The starting design was an antibody Fv modelled against a largely helical face of ribonuclease P protein component 4 from Methanomassiliicoccales.

Starting design: VH: QVQLVESGGGVVQPGRSLRLSCAASGFTLSKDETHWVRQAPGKGLEWVAIIFFGGSFKYYADSVKGRFTISRDNSKNTLHLQMNSLRAEDTAIYYCARETYPDGSPGGLAARIVWGQGTTVTVSS VL: QSVLTQPPSVSEAPRQRVTISCSGSSSFPFNDMENWYQQFPGKAPKLLIYYKLSSLSGVSDRFSGSKSGTSASLAISGLQSEDEAYYYCAAEDFFTFSIVFGGGTKLTVL

Target: MAKRRVTKKAASRIAEERMSALAEMSKTAARNGMDERAVRYVFIARMISQKTRTPMPEGFRFCKKCNTPFIPGRNCRVRLSGGRIVTTCERCNSVKRMPYSVER

Every structure and outcome here reflects a prediction of the interface, not a laboratory measurement. Numbering is sequential along each chain, and binder residues are marked heavy or light.

In CDR-H2, heavy F52, F53 and F57 covered a patch around target M25 and Y41, while heavy Y59 hydrogen-bonded to target E17. In CDR-L3, light F94, F95 and F97 lay against nonpolar residues including target I14, L22 and F43. Salt bridges joined heavy D32 to target R37, and heavy E99 and light E92 to target R40. Each round edited the parent, the best design so far, and only improvements were carried forward.

Round 1 changed heavy F to I at position 52, F to Y at 57 and D to N at 103, plus light F to L at 94. Predicted association was strongly disfavored relative to the parent. Heavy I52 only grazed target M25 and Y41, and light L94 no longer reached target F43, suggesting that the smaller side chains left these surfaces poorly covered. Heavy Y57 kept the old packing and heavy N103 removed a charge near target E36, but heavy Y59 lost target E17.

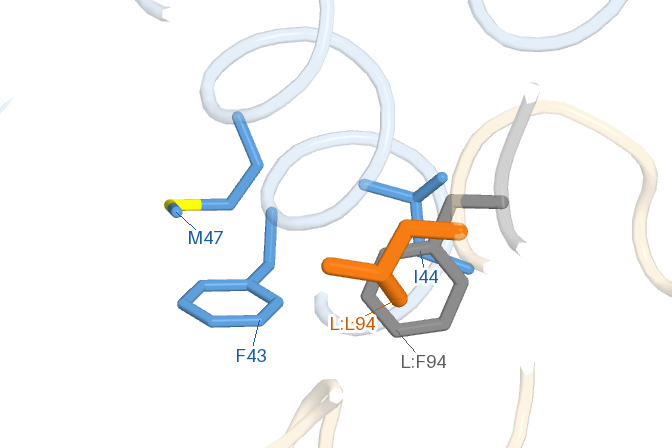
Light F to L at position 94 beside target F43, I44 and M47, with the old side chain gray, the new one orange and target residues blue. Throughout, dashed lines are the polar contacts of just the one model drawn; only those that persist from model to model count as bonds in the text.

Round 2 changed heavy F to P at position 57, G to D at 104 and L to I at 109: predicted binding deteriorated sharply. Proline kept target M25 but lost A21. In CDR-H3, heavy D104 gave up glycine's backbone hydrogen bond to target E36, perhaps because the two acids repelled. Heavy I109 stayed against target F43 and added a backbone bond to R40, while heavy Y59 again released target E17.

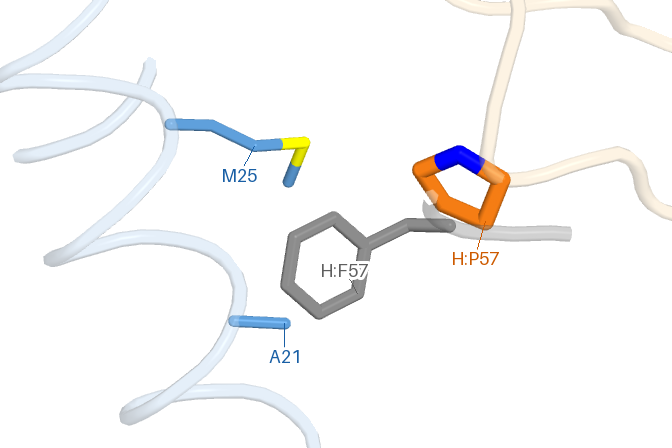
Heavy F to P at position 57, beside target A21 and M25.

Round 3 changed heavy Y to M at position 59, with light P to Y at 29, F to Y at 95 and F to I at 97. The computed outcome against the parent was a large loss. Methionine lacked the hydroxyl to bond with target E17. Light Y95 left target A11, I14 and A15, light I97 traded target L22 for I48, and light Y29 in CDR-L1 made no stable contact. The pose also shifted, making blame hard to assign.

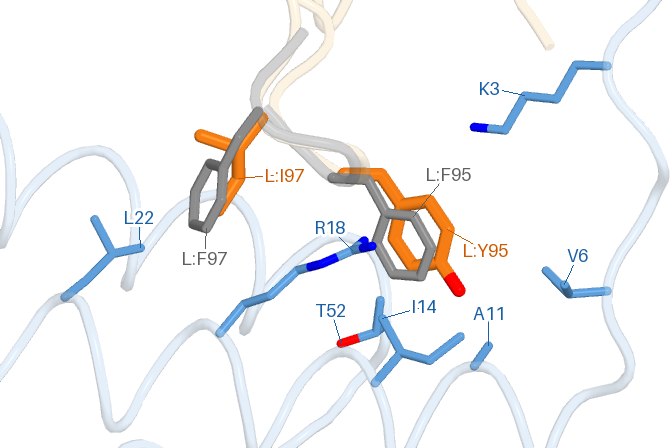
Light F to Y at position 95 and F to I at 97, near target A11, I14, R18, L22 and T52.

Round 4 changed heavy Y to R at position 101 and G to S at 104, plus light F to D at 97. The variant was predicted to lose much of its affinity. It could not be placed reliably, so its contacts were unknown. Plausibly, arginine was unwelcome where heavy Y101 had rested against target R37 and R40, as was aspartate beside the nonpolar target L22.

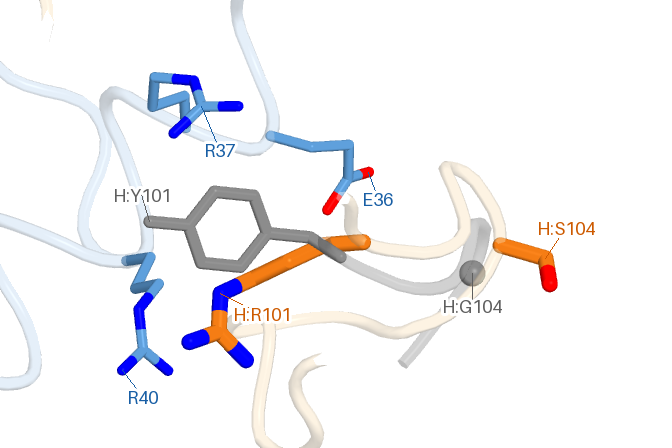
Heavy Y to R at position 101 and G to S at 104, with target E36, R37 and R40.

In round 5, for the binder carrying heavy F to E at position 53, F to M at 57 and P to R at 102, modelled association was strongly disfavored. Heavy F53 had spanned target T28, A29, M34, R37 and Y41, whereas glutamate only skimmed the area, probably a poor match for its nonpolar parts. Heavy M57 retained target A21 and M25, and heavy R102 stayed peripheral. Heavy Y59 lost its bond to target E17.

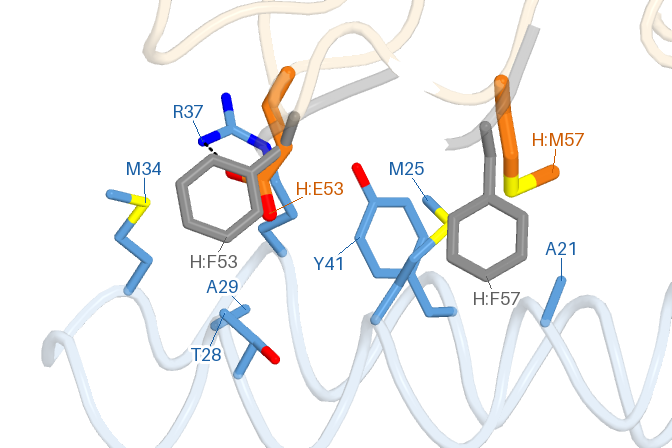
Heavy F to E at position 53 and F to M at 57, near target A21, M25, M34, R37 and Y41.

Round 6 changed heavy F to P at position 57, E to D at 99 and L to V at 109, plus light F to S at 94: computed binding deteriorated severely. No dependable pose emerged. The shorter acid in CDR-H3 may have fallen short of target R40, and serine could hardly replace a ring against target F43, I44 and M47.

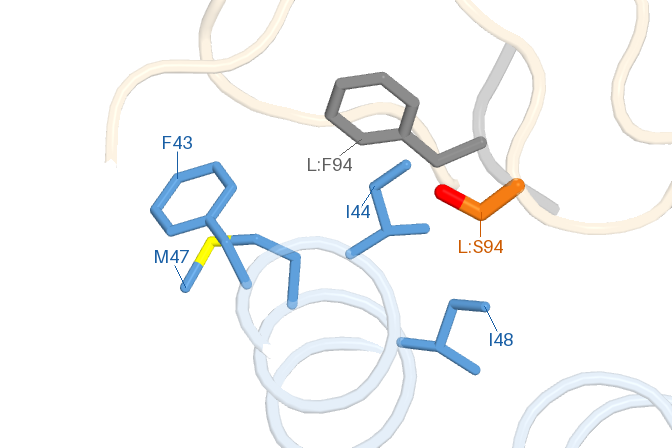
Light F to S at position 94, with target F43, I44, M47 and I48.

Round 7 changed heavy E to R at position 33 and Y to I at 59, plus light N to D at 31. The predicted binding outcome was a large loss, and the variant's placement was uncertain. In the parent, heavy E33 in CDR-H1 had hydrogen-bonded to target Y41 and heavy Y59 to target E17, while light N31 only brushed target F43. Replacing both bonding groups and adding positive charge near the target's arginines was a plausible cause.

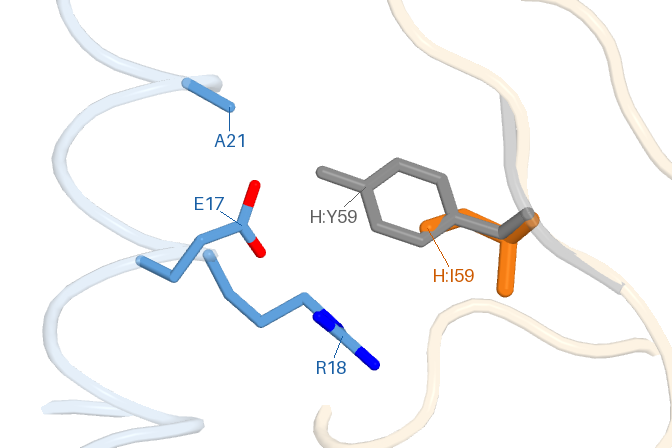
Heavy Y to I at position 59, laid onto the parent's pose beside target E17, R18 and A21.

Round 8 changed heavy G to P at position 104, with light F to M at 95 and F to I at 97. The variant was expected to lose considerable affinity. Proline, which has no backbone NH, touched target E36 without the former hydrogen bond. Light M95 exchanged target A11, I14 and A15 for I48, light I97 lost target L22, and heavy Y59 parted from target E17.

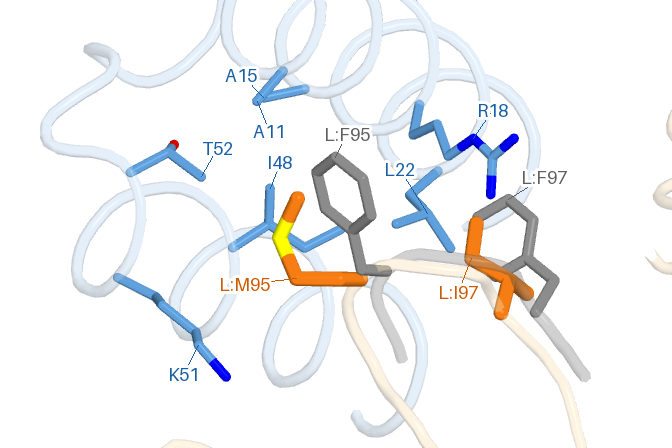
Light F to M at position 95 and F to I at 97, near target A11, A15, R18, L22, I48 and T52.

Round 9 changed heavy F to Y at position 57 and D to T at 103, plus light F to L at 95. Predicted association was favored over the parent, and all three edits were carried forward. Heavy Y57 still covered target A21 and M25. Light L95 lost target A11 and T52 but kept I14, A15 and the backbone bond to R18, and light P29 gained a backbone bond to target K51. Threonine removed an acid from beside target E36. That relief may have helped, although it was not isolated and a similar change had not rescued round 1.

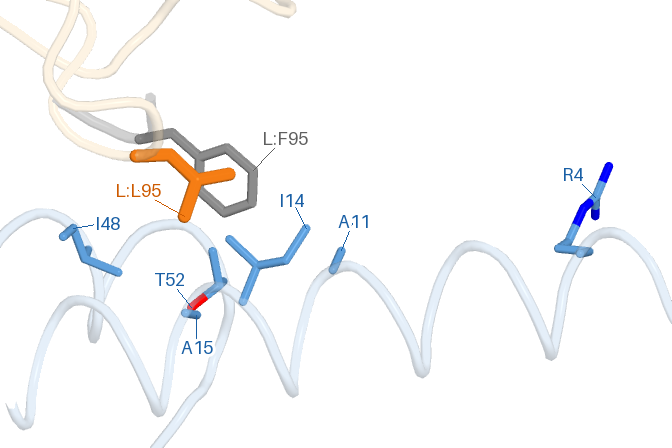
Light F to L at position 95, near target A11, I14, A15 and T52.

Round 10 changed heavy Y to W at position 59 and Y to E at 101, plus light F to A at 30 and L to I at 95: predicted binding deteriorated versus the new parent. Tryptophan kept target R18 but not the bond to E17. Heavy E101 exchanged contact with target R40 for a bond to the R37 backbone, close to the like-charged target E36. Light A30 lost target K51, and light I95 lost target I14 and A15, possibly because isoleucine branches nearer the backbone.

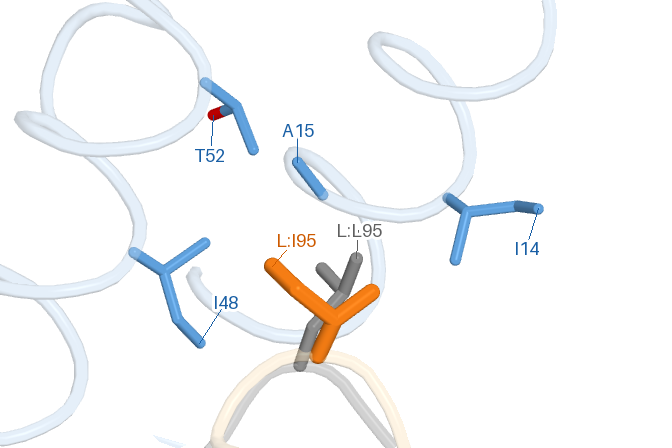
Light L to I at position 95, with target I14, A15, I48 and T52.

Round 11 changed heavy F to Y at position 53, Y to F at 57 and G to L at 108, plus light F to I at 97. Against the parent, the modelled outcome was a large loss. Heavy Y53 exchanged target T28 for Y41, and heavy F57 packed as before. Likelier costs were the backbone bond from heavy G108 to target R40 and the contact of light F97 with target L22. Both disappeared, as did the bonds to target E17 and K51.

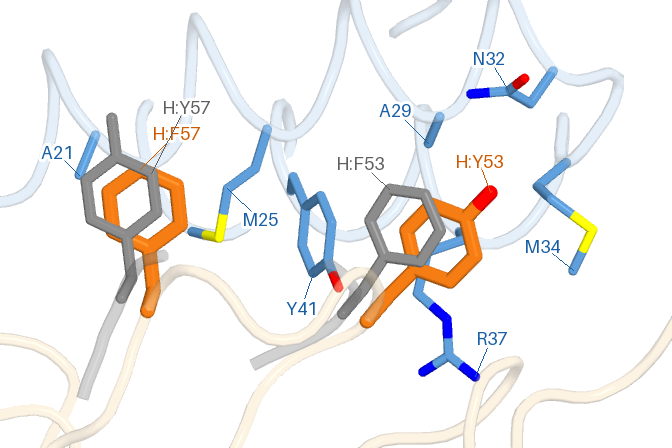
Heavy F to Y at position 53 and Y to F at 57, near target A21, M25, M34, R37 and Y41.

Round 12 changed heavy F to S at position 52, F to V at 53, G to I at 108 and A to G at 110. The variant was predicted to lose a great deal of affinity. Serine lost target Y41, and valine lost target T28 and A29. Heavy I108 kept its backbone bond to target R40 and reached F43, but heavy E99 and Y101 lost their bonds to that arginine, suggesting a disturbed CDR-H3. The bond to target E17 also went.

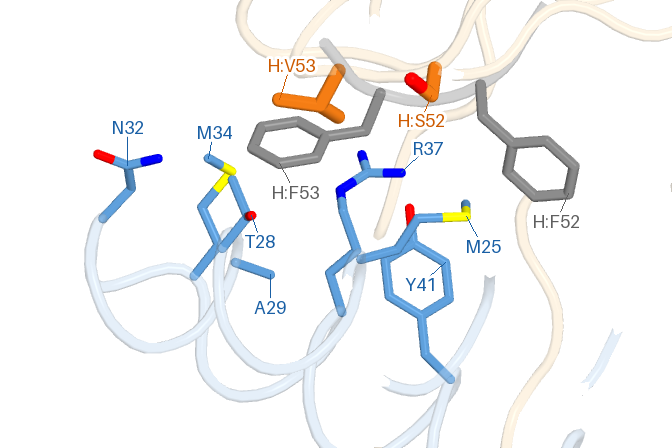
Heavy F to V at position 53 and F to S at 52, near target M25, M34, R37 and Y41.

Round 13 changed heavy F to V at position 53 and Y to E at 101, plus light F to D at 30 and T to Y at 96. Computed association was favored, and this variant became the parent. Light Y96 settled against target I14, where threonine had only grazed target R18, and light L95 reached target T52. Light D30 made no lasting contact, and the backbone bond to target K51 passed from light P29 to S27. Heavy V53 held only target M34 and R37, while heavy E101 bonded to the target R37 backbone despite nearby E36. Both heavy edits had appeared in losing variants, so the added CDR-L3 packing was an attractive but unproven explanation.

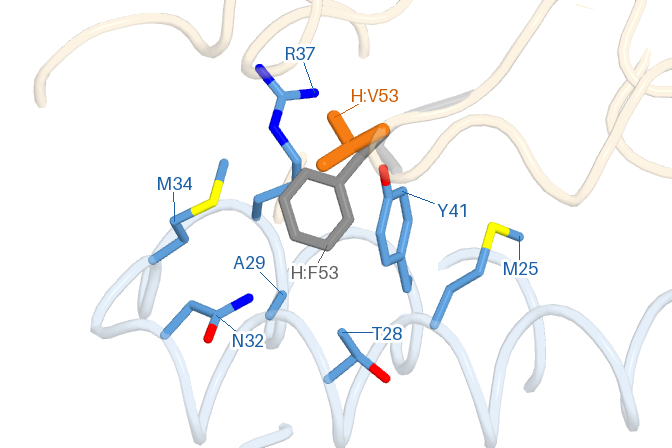
Heavy F to V at position 53, near target T28, A29, M34 and R37.

Round 14 changed heavy G to P at position 107, with light P to G at 29 and M to Y at 33: predicted binding held steady, and the parent was kept. Heavy P107 met target V39, where glycine had only brushed target F43. Neither new CDR-L1 residue engaged the target, consistent with tolerant positions at the rim.

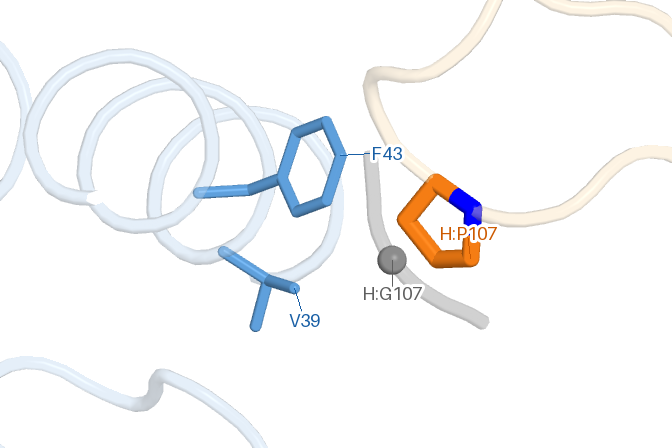
Heavy G to P at position 107, beside target V39 and F43.

Round 15 changed heavy F to A at position 52, T to I at 100 and G to Y at 104, plus light N to V at 31. The predicted binding outcome was a large loss. Alanine kept target M25 but could not reach Y41, and heavy Y59 lost target E17. Heavy I100 and Y104 offered little contact, and new packing between light V31 and target M47 apparently did not compensate.

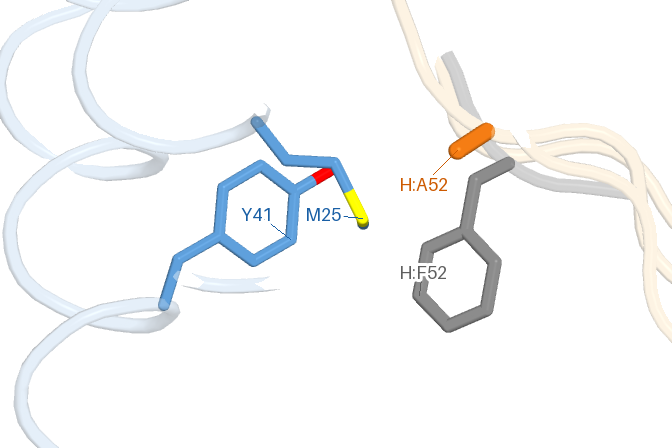
Heavy F to A at position 52, beside target M25 and Y41.

Round 16 changed heavy D to E at position 32 and Y to Q at 57, plus light N to I at 31 and L to F at 95. The variant was expected to lose substantial affinity. Heavy E32 kept its charge but lost the salt bridge to target R37, suggesting that length mattered. Heavy Q57 lost target A21, light F95 traded target T52 for A11, and light I31 found no steady partner. The bonds to target E17 and K51 disappeared.

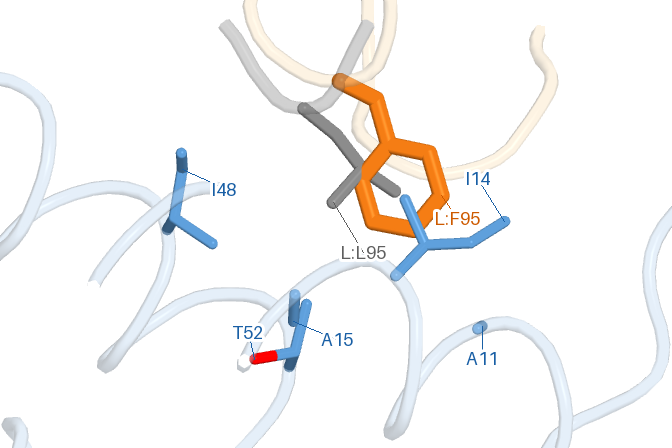
Light L to F at position 95, near target A11, I14, A15 and T52.

The best design was the round 13 variant, predicted to bind better than the start and with a confidently modelled interface. Its changed residues were heavy V53, Y57, E101 and T103, and light D30, L95 and Y96.

Final design: VH: QVQLVESGGGVVQPGRSLRLSCAASGFTLSKDETHWVRQAPGKGLEWVAIIFVGGSYKYYADSVKGRFTISRDNSKNTLHLQMNSLRAEDTAIYYCARETEPTGSPGGLAARIVWGQGTTVTVSS VL: QSVLTQPPSVSEAPRQRVTISCSGSSSFPDNDMENWYQQFPGKAPKLLIYYKLSSLSGVSDRFSGSKSGTSASLAISGLQSEDEAYYYCAAEDFLYFSIVFGGGTKLTVL

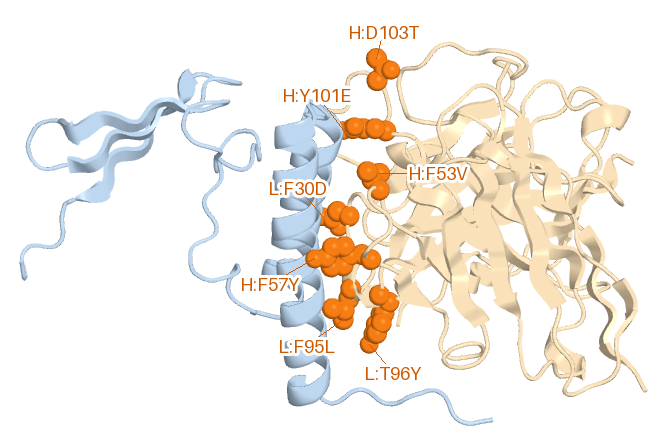
The whole final complex, with the target pale blue, the binder pale orange and side chains that differ from the start as orange spheres.

Edits always came in groups, so preferences at single positions remained inferences. The predictions favored acids of the original length facing the target's arginines: heavy D32 and E33 at target R37, and heavy E99 and light E92 at target R40. Around these they favored aromatic rings, with heavy F52 on target M25 and Y41, heavy Y57 or F57 on target A21 and M25, light F94 on target F43, I44 and M47, and light F97 on target R18 and L22. They also favored tyrosine at heavy 59, whose bond to target E17 was missing from every losing variant that could be placed, often without being edited itself.

The gains came with a neutral residue at heavy 103, then-retained leucine at light 95 and tyrosine at light 96, the latter two covering target I14. Heavy 53 accommodated nonpolar phenylalanine or valine. The predictions argued against shrinking the rings at heavy 52 and light 94 and 97, replacing heavy Y59 or the glycines at heavy 104 and 108, and bringing positive charge toward target R37 and R40.